Point mutations in a minibinder against a RelE/ParE family toxin

The target is a type II toxin-antitoxin system RelE/ParE family toxin from Nitrososphaerota.

Target sequence: MNEVKGGLKFMRFFGSLQKSDRFYKEIDSIPETVRDNPQIGDRIQYERIPKCYIAVYGIPNLFRVELSRGWRLVYSLTGKQDQKTIYILEIFDHKDYERRFRY

Starting binder sequence: MSKIEKKFLENVKKLEVAEALFEFLKLVSGGEAKKKIDEDGIITVSAIVEGKELKITYDEKTKKFSRNNKELFKKLLEENFSIVDFKKN

In silico complex, binder last:
């Protein structure tokens, strides 16, 4: 029984989209997708995780899902097998992602 | 101090303090923040947020933080980094 929680930054962005938007529909599918398959995202190396994320969220890991037009969504996993909690933290366009996650 | 504040500041001590605080202030201000380390080992970071200056200091010798606006600091942590349950649409 996996569960999904959302960071306020993600929830605000998601709430700002019109439901008729194709992008809304793409993002709306993500919570169920990661709940059912938490390993769908690409793991971000710990050294590349922004230090403020580690400080604020206390997360052990971070994963990235690539979306349309170079947007990216990031989430973290905690918990036991079959009882994972997925934290969908933020969503970025290409430029904001590169600024946050320098590589 | 509140639970979220205590967690944040204790975690910052385990990291590169100046950079972690600077990244936090850049995030909550929308990208403009300042940082400096003076000759006494006092780290100061600041940004304008909601029309007010938020300044955070850390003394490397005493391992103590201070904030010029505790209510704004707490509010920004809660508004930007709170986690809520996600409901199906």
């Amino acid at each position: 029984m996996n569960e999904v929680k959302g960071g306020l930054k993600f929830m605000r962005f998601f709430g700002s989209l019109q439901k008729s938007d194709r992008f809304y529909k793409e993002i709306d599918s993500i919570p169920e997708t990661v709940r059912d398959n938490p390993q769908i995202g690409d793991r971000i190396q710990y050294e590349r995780i922004p230090k403020c994320y580690i400080a604020v969220y206390g997360i052990p890991n971070l994963f990235r899902v690539e979306l349309s037009r170079g947007w990216r969504l990031v989430y973290s996993l905690t918990g036991k097998q079959d009882q994972k909690t997925i934290y969908i933290l933020e969503i970025f366009d290409h430029k904001d992602y590169e600024r946050r996650f320098r590589y | 101090m509140s639970k979220i504040e205590k967690k944040f500041l204790e975690n910052v001590k385990k990291l590169e303090v100046a950079e972690a605080l600077f990244e936090f202030l850049k995030l909550v201000s929308g990208g403009e923040a300042k940082k400096k380390i003076d000759e006494d080992g006092i780290i100061t970071v600041s940004a304008i947020v909601e029309g007010k200056e938020l300044k955070i200091t850390y003394d490397e010798k005493t391992k103590k933080f201070s904030r010029n606006n505790k209510e704004l600091f707490k509010k920004l942590l809660e508004e930007n980094f709170s986690i809520v349950d996600f409901k199906k649409n």

All structures and binding effects described here come from computation, and none has been measured.

1. With K7S, the modelled interface improves greatly over the starting design. In the binder's first helix, K7 forms a hydrogen bond to the backbone of target Y57, whereas the shorter serine keeps no persistent contact with the target. Other binder residues adjust: L27 now rests against target C52, F81 reaches target K9 and I83 meets target G6, while E23 gives up its packing against target C52. A long, flexible lysine pays a price for being held in place and shielded from water, so its hydrogen bond may be worth less than the closer fit possible without it. K7S becomes the current lead.

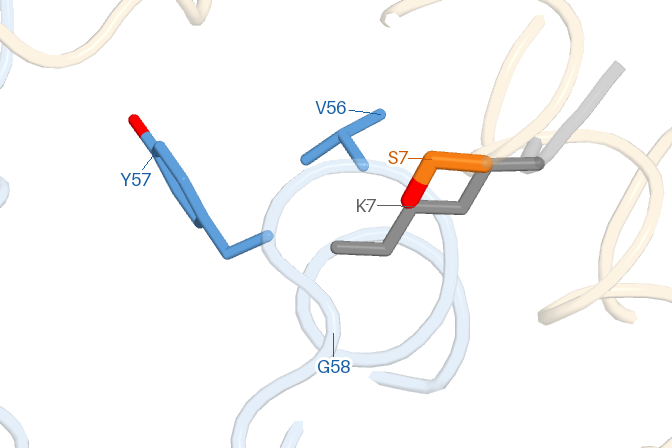
K7S is shown with target V56, Y57 and G58, with the old side chain in gray, the new one in orange and the target's residues in blue. Each close-up shows one of several predicted models, with close polar atoms joined by dashes; the text follows the consensus of the predictions, so the two can differ.

2. V12A is predicted to destabilize the complex severely relative to the current lead. Binder position 12, also in the first helix, only grazes target A55, whether it holds valine or alanine. The changes lie elsewhere in the binder: L15 loses its contact with target A55, and E23 regains packing against target C52. One possible reading is that the branched valine supports the local structure that presents the binder's contact residues, a job for which alanine's single methyl group is too small. The current lead keeps V12.

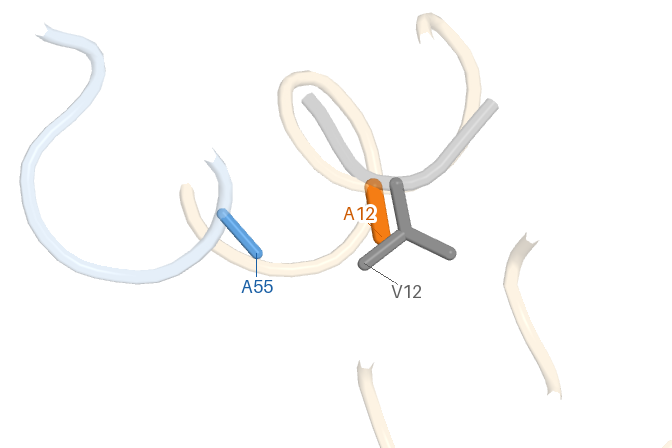
V12A is shown beside target A55.

3. S82Y is expected to hurt binding, and clearly so. Binder S82 lies in the loop between the third helix and the fifth strand, where it touches target L8 and shares a backbone-to-backbone hydrogen bond with it. Tyrosine preserves both interactions, so the contacts alone do not explain the loss. Its large ring finds no new partner, and may be awkward to accommodate where the two backbones run so close together. The mutation is not carried forward.

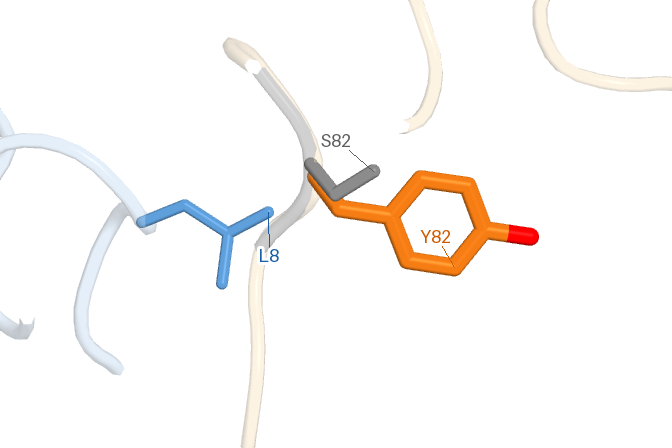
S82Y is shown with target L8.

4. The modelled interface deteriorates sharply with F81N. In the current lead, F81 projects from the binder's third helix and lies against target K9, V56 and Y57. Phenylalanine suits these partners, since its ring can cover a valine, an aromatic side chain and the hydrocarbon stretch of a lysine. With asparagine, the binder can no longer be placed reliably on the target, so there are no trustworthy new contacts to compare. A small, polar amide probably cannot replace that broad nonpolar surface, and F81 is retained.

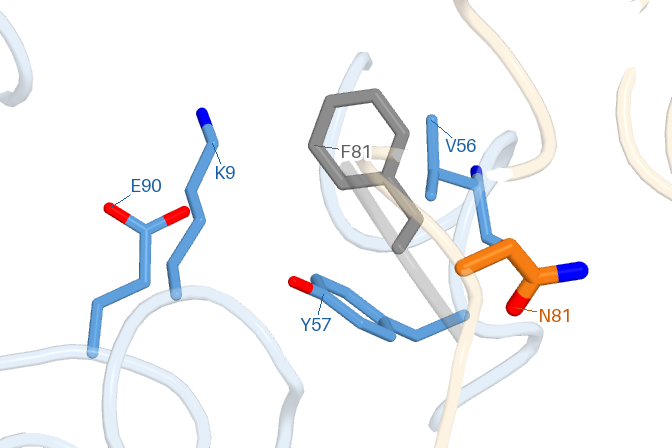
F81N is shown among target K9, V56, Y57 and E90.

5. F81I is predicted to destabilize the complex strongly. The phenylalanine's contacts with target K9, V56 and Y57 give way to an uncertain binding arrangement, even though isoleucine is thoroughly hydrophobic. Taken with the asparagine mutant, this suggests that nonpolar character is not enough at binder position 81. Isoleucine is shorter and branches next to the backbone, so it may lack both the reach and the flat face needed to span these target residues. The current lead is unchanged.

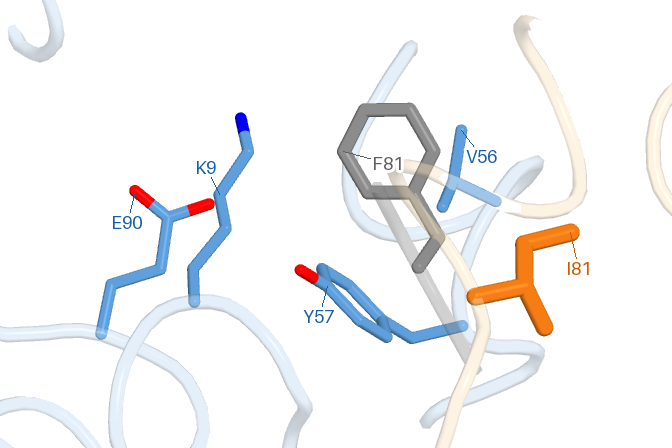
F81I is shown with target K9, V56, Y57 and E90.

6. F8L is expected to hurt binding badly. From the binder's first helix, F8 presses against A55 and V56, small nonpolar residues in a target helix. The leucine mutant yields no dependable model of the complex. Leucine is hydrophobic and comfortable in a helix, which points to the lost size or shape of the ring as the likely cause. Short target side chains cannot reach far, so the binder may have to supply the bulk that closes the gap. F8 stays in place.

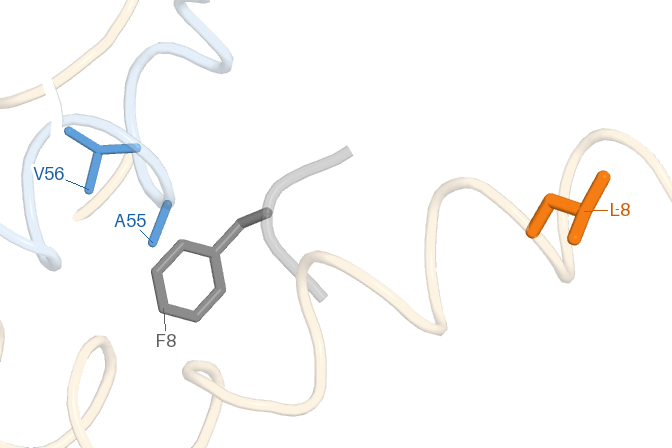
F8L is shown with target A55 and V56, with the mutant laid onto the earlier design's pose.

7. For S82W, the prediction is a large destabilization of the complex. The binder's serine sits against target L8 and pairs with it through the backbone, but with tryptophan the position of the whole binder becomes doubtful. Tyrosine at this site incurs a clear predicted penalty, and the still larger tryptophan a heavier one. That trend is consistent with a shortage of room beside the backbone hydrogen bond, although no specific clash is established. The current lead keeps its serine.

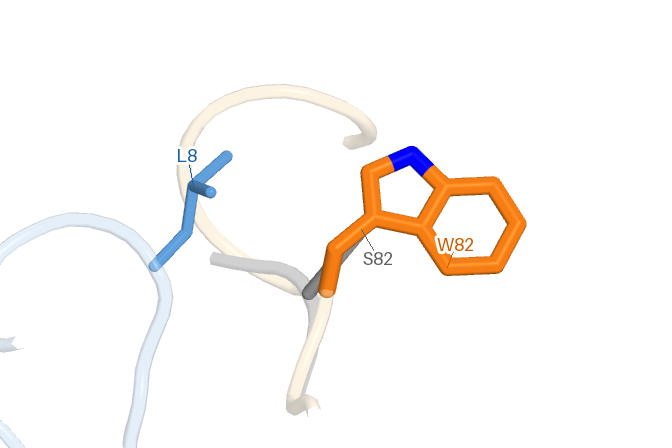
S82W is shown next to target L8.

8. A20L makes the modelled interface deteriorate drastically. A20, in the binder's second helix, has no lasting contact with the target in the current lead, and the leucine mutant fails to settle into a credible bound position. No direct interaction of the alanine is there to be lost, so the added volume is the likelier problem. Leucine may crowd the binder's own structure or the nearby target helix carrying K51, C52 and A55. The mutation is dropped.

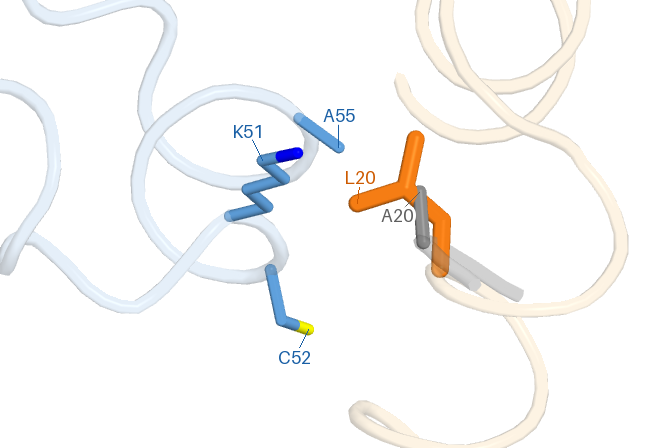
A20L is shown with target K51, C52 and A55.

9. F73L is predicted to stabilize the complex by a clear margin. Position 73 belongs to the binder's third helix, and neither phenylalanine nor leucine makes a sustained contact with the target. Direct contacts therefore offer no explanation. Leucine is smaller and generally favors helices, so it might let this helix, which also carries binder F81, sit better against the rest of the binder. The mutation is kept, making K7S/F73L the current lead.

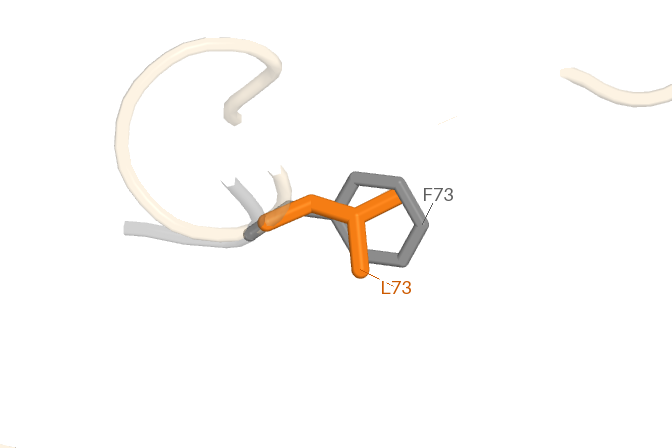
F73L is shown, with no target residue close enough to be drawn.

10. V12A, now made on K7S/F73L, is again expected to hurt binding severely. As before, both valine and alanine at this binder position merely brush target A55. This time the contact that disappears is between binder L27 and target C52. A large predicted penalty in both backgrounds, with a different contact lost in each, suggests that V12 supports the binder's overall fit more than any particular interaction. The valine is retained.

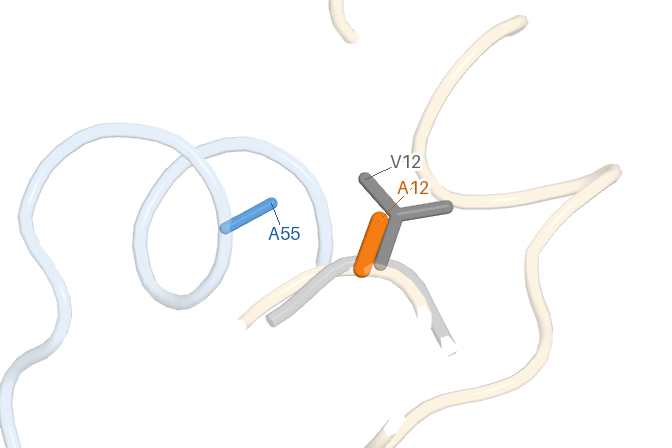
V12A is shown with target A55.

11. I83D brings a steep deterioration of the modelled interface. I83, on the binder's fifth strand, nestles against target K5, G6, Y57 and Y87, and the aspartate mutant has no well-defined bound arrangement. Isoleucine favors strands and offers a nonpolar surface to the two tyrosines. Aspartate is a poor strand former, and its charge is costly to remove from water. The nearby positive charge of target K5 apparently does not compensate, and the current lead keeps I83.

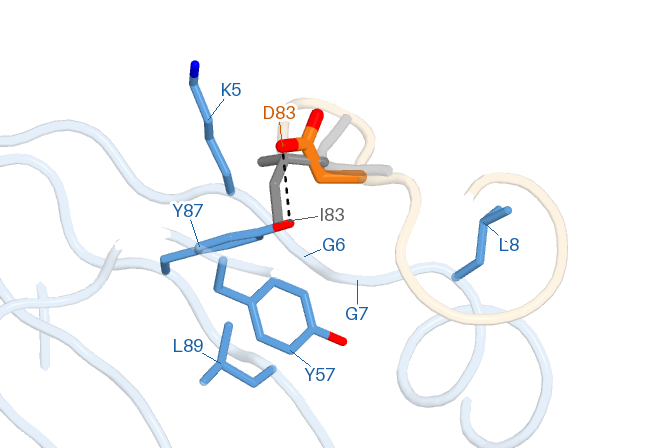
I83D is shown among target K5, G6, G7, L8, Y57, Y87 and L89.

12. K36E leaves the modelled interface essentially unchanged. This position lies in the binder's first strand, and neither the lysine nor the glutamate engages the target in a consistent way. Reversing a charge can matter a great deal next to a charged partner, but this side chain seems too far from the target for its sign to count. With no predicted gain, the mutation is not adopted.

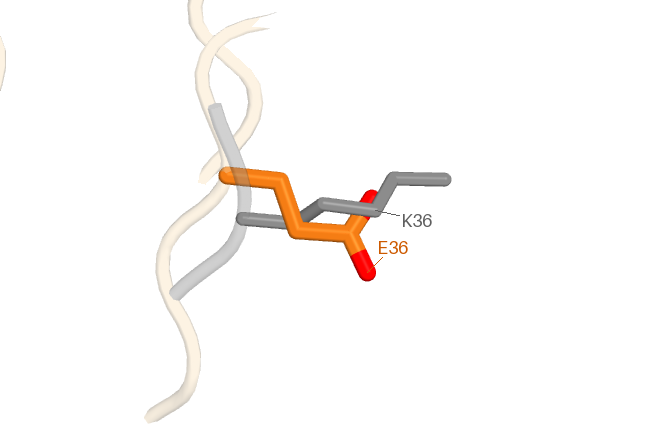
K36E is shown, with no target residue near enough to appear.

13. E16D is expected neither to help nor to hurt appreciably. E16 sits in the loop after the binder's first helix and, like the aspartate replacing it, forms no stable interaction with the target. The mutation keeps the negative charge and shortens the side chain by one carbon. Although the adjacent binder residue L15 is part of the interface, this small change appears not to disturb it. The current lead stays as it is.

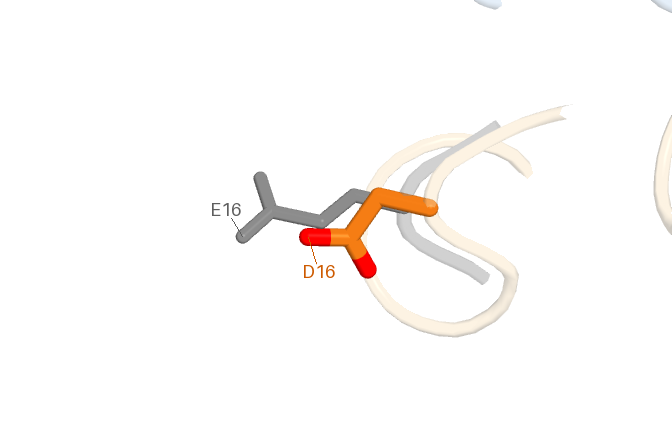
E16D is shown, with no target residue within drawing range.

14. With F81Y, the predicted stability of the complex is about the same. Tyrosine lies against target K9, V56 and Y57, just as the binder's phenylalanine does. Since asparagine and isoleucine both carry large predicted penalties here, the aromatic ring looks like the feature this site needs. The added hydroxyl is accommodated without an evident benefit, so the current lead retains phenylalanine.

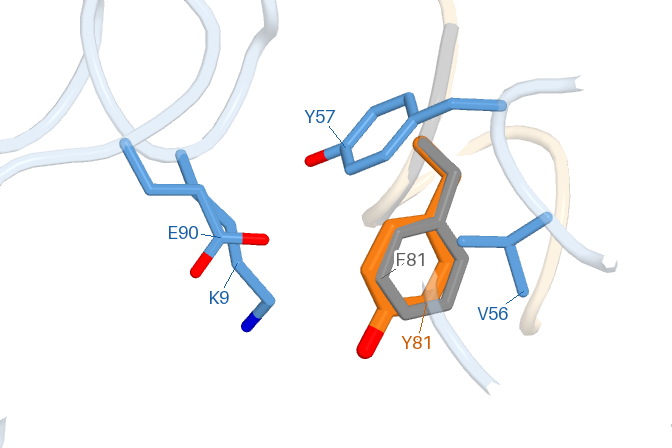
F81Y is shown with target K9, V56, Y57 and E90.

15. A20S has little effect on the modelled interface. In the current lead, binder A20 makes only glancing contact with target K51, and serine does the same. Serine is more polar than alanine but close to it in size, whereas leucine is nonpolar and much larger. The contrast between the two mutants suggests that space matters more than polarity at position 20. Alanine is kept.

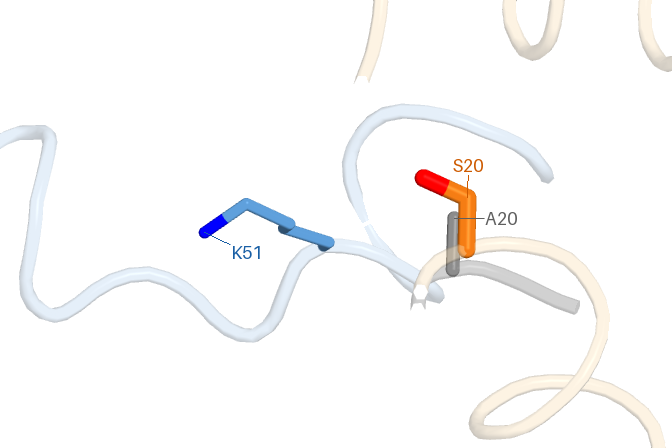
A20S is shown beside target K51.

16. N89I is predicted to leave the complex about as stable as before. At the binder's C-terminus, asparagine only skims target M11, while isoleucine settles against target P31 and R35. A proline ring and the hydrocarbon part of an arginine are reasonable partners for a nonpolar side chain, yet the new contacts bring no clear advantage. Chain ends are often mobile, and the cost of holding this one still may offset the gain. The mutation is not carried forward.

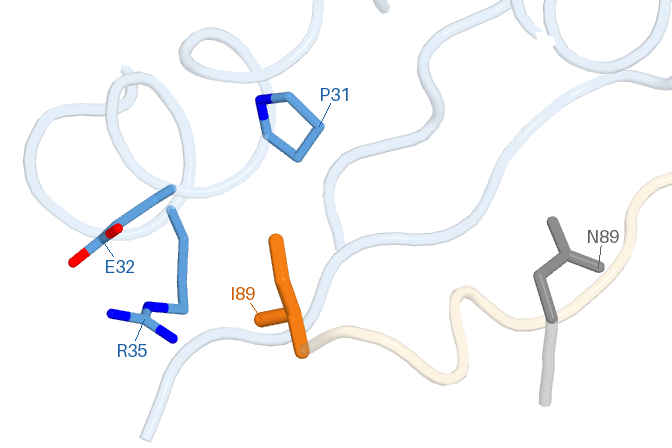
N89I is shown with target P31, E32 and R35, with the old binder laid onto the new pose.

The best design overall is K7S/F73L. It is predicted to form a much more stable complex than the starting binder, and its interface is modelled with confidence.

Final binder sequence: MSKIEKSFLENVKKLEVAEALFEFLKLVSGGEAKKKIDEDGIITVSAIVEGKELKITYDEKTKKFSRNNKELLKKLLEENFSIVDFKKN

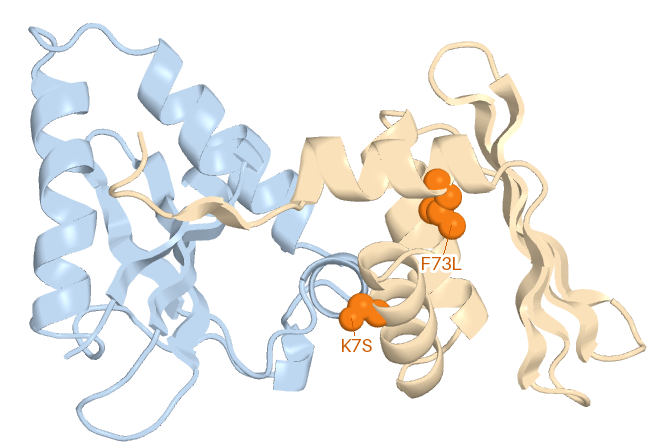
The whole final complex is shown with the target in pale blue, the binder in pale orange and the side chains that differ from the start as orange spheres.

For this target, the predictions favor a binder that covers the nonpolar surface around target A55, V56 and Y57 with aromatic rings. Binder position 8 prefers phenylalanine to leucine, and position 81 accepts phenylalanine or tyrosine. Binder N11, L15, E23, F24 and L27 extend the interface along the same target helix, with N11 and E23 hydrogen bonding to its backbone, though these positions were not varied.

The predictions also favor a close approach to the target's N-terminal segment. Binder S82 and V84 pair through their backbones with target L8 and G6, and I83 supplies a branched, nonpolar side chain against target Y57 and Y87. Position 82 fares best with the small serine. Binder D85, which forms a salt bridge with target K5, and F86, which lies against target V4, K5, F10, M11 and P31, complete this region and likewise went untested.

Among positions with little direct contact, the models prefer serine to lysine at binder position 7, valine to alanine at 12, a small residue at 20 and leucine to phenylalanine at 73. The changes tried at 16, 36 and 89 make little predicted difference. The predictions argue against removing the ring at 8 or 81, adding bulk at 20 or 82, shrinking V12, or putting a negative charge at 83.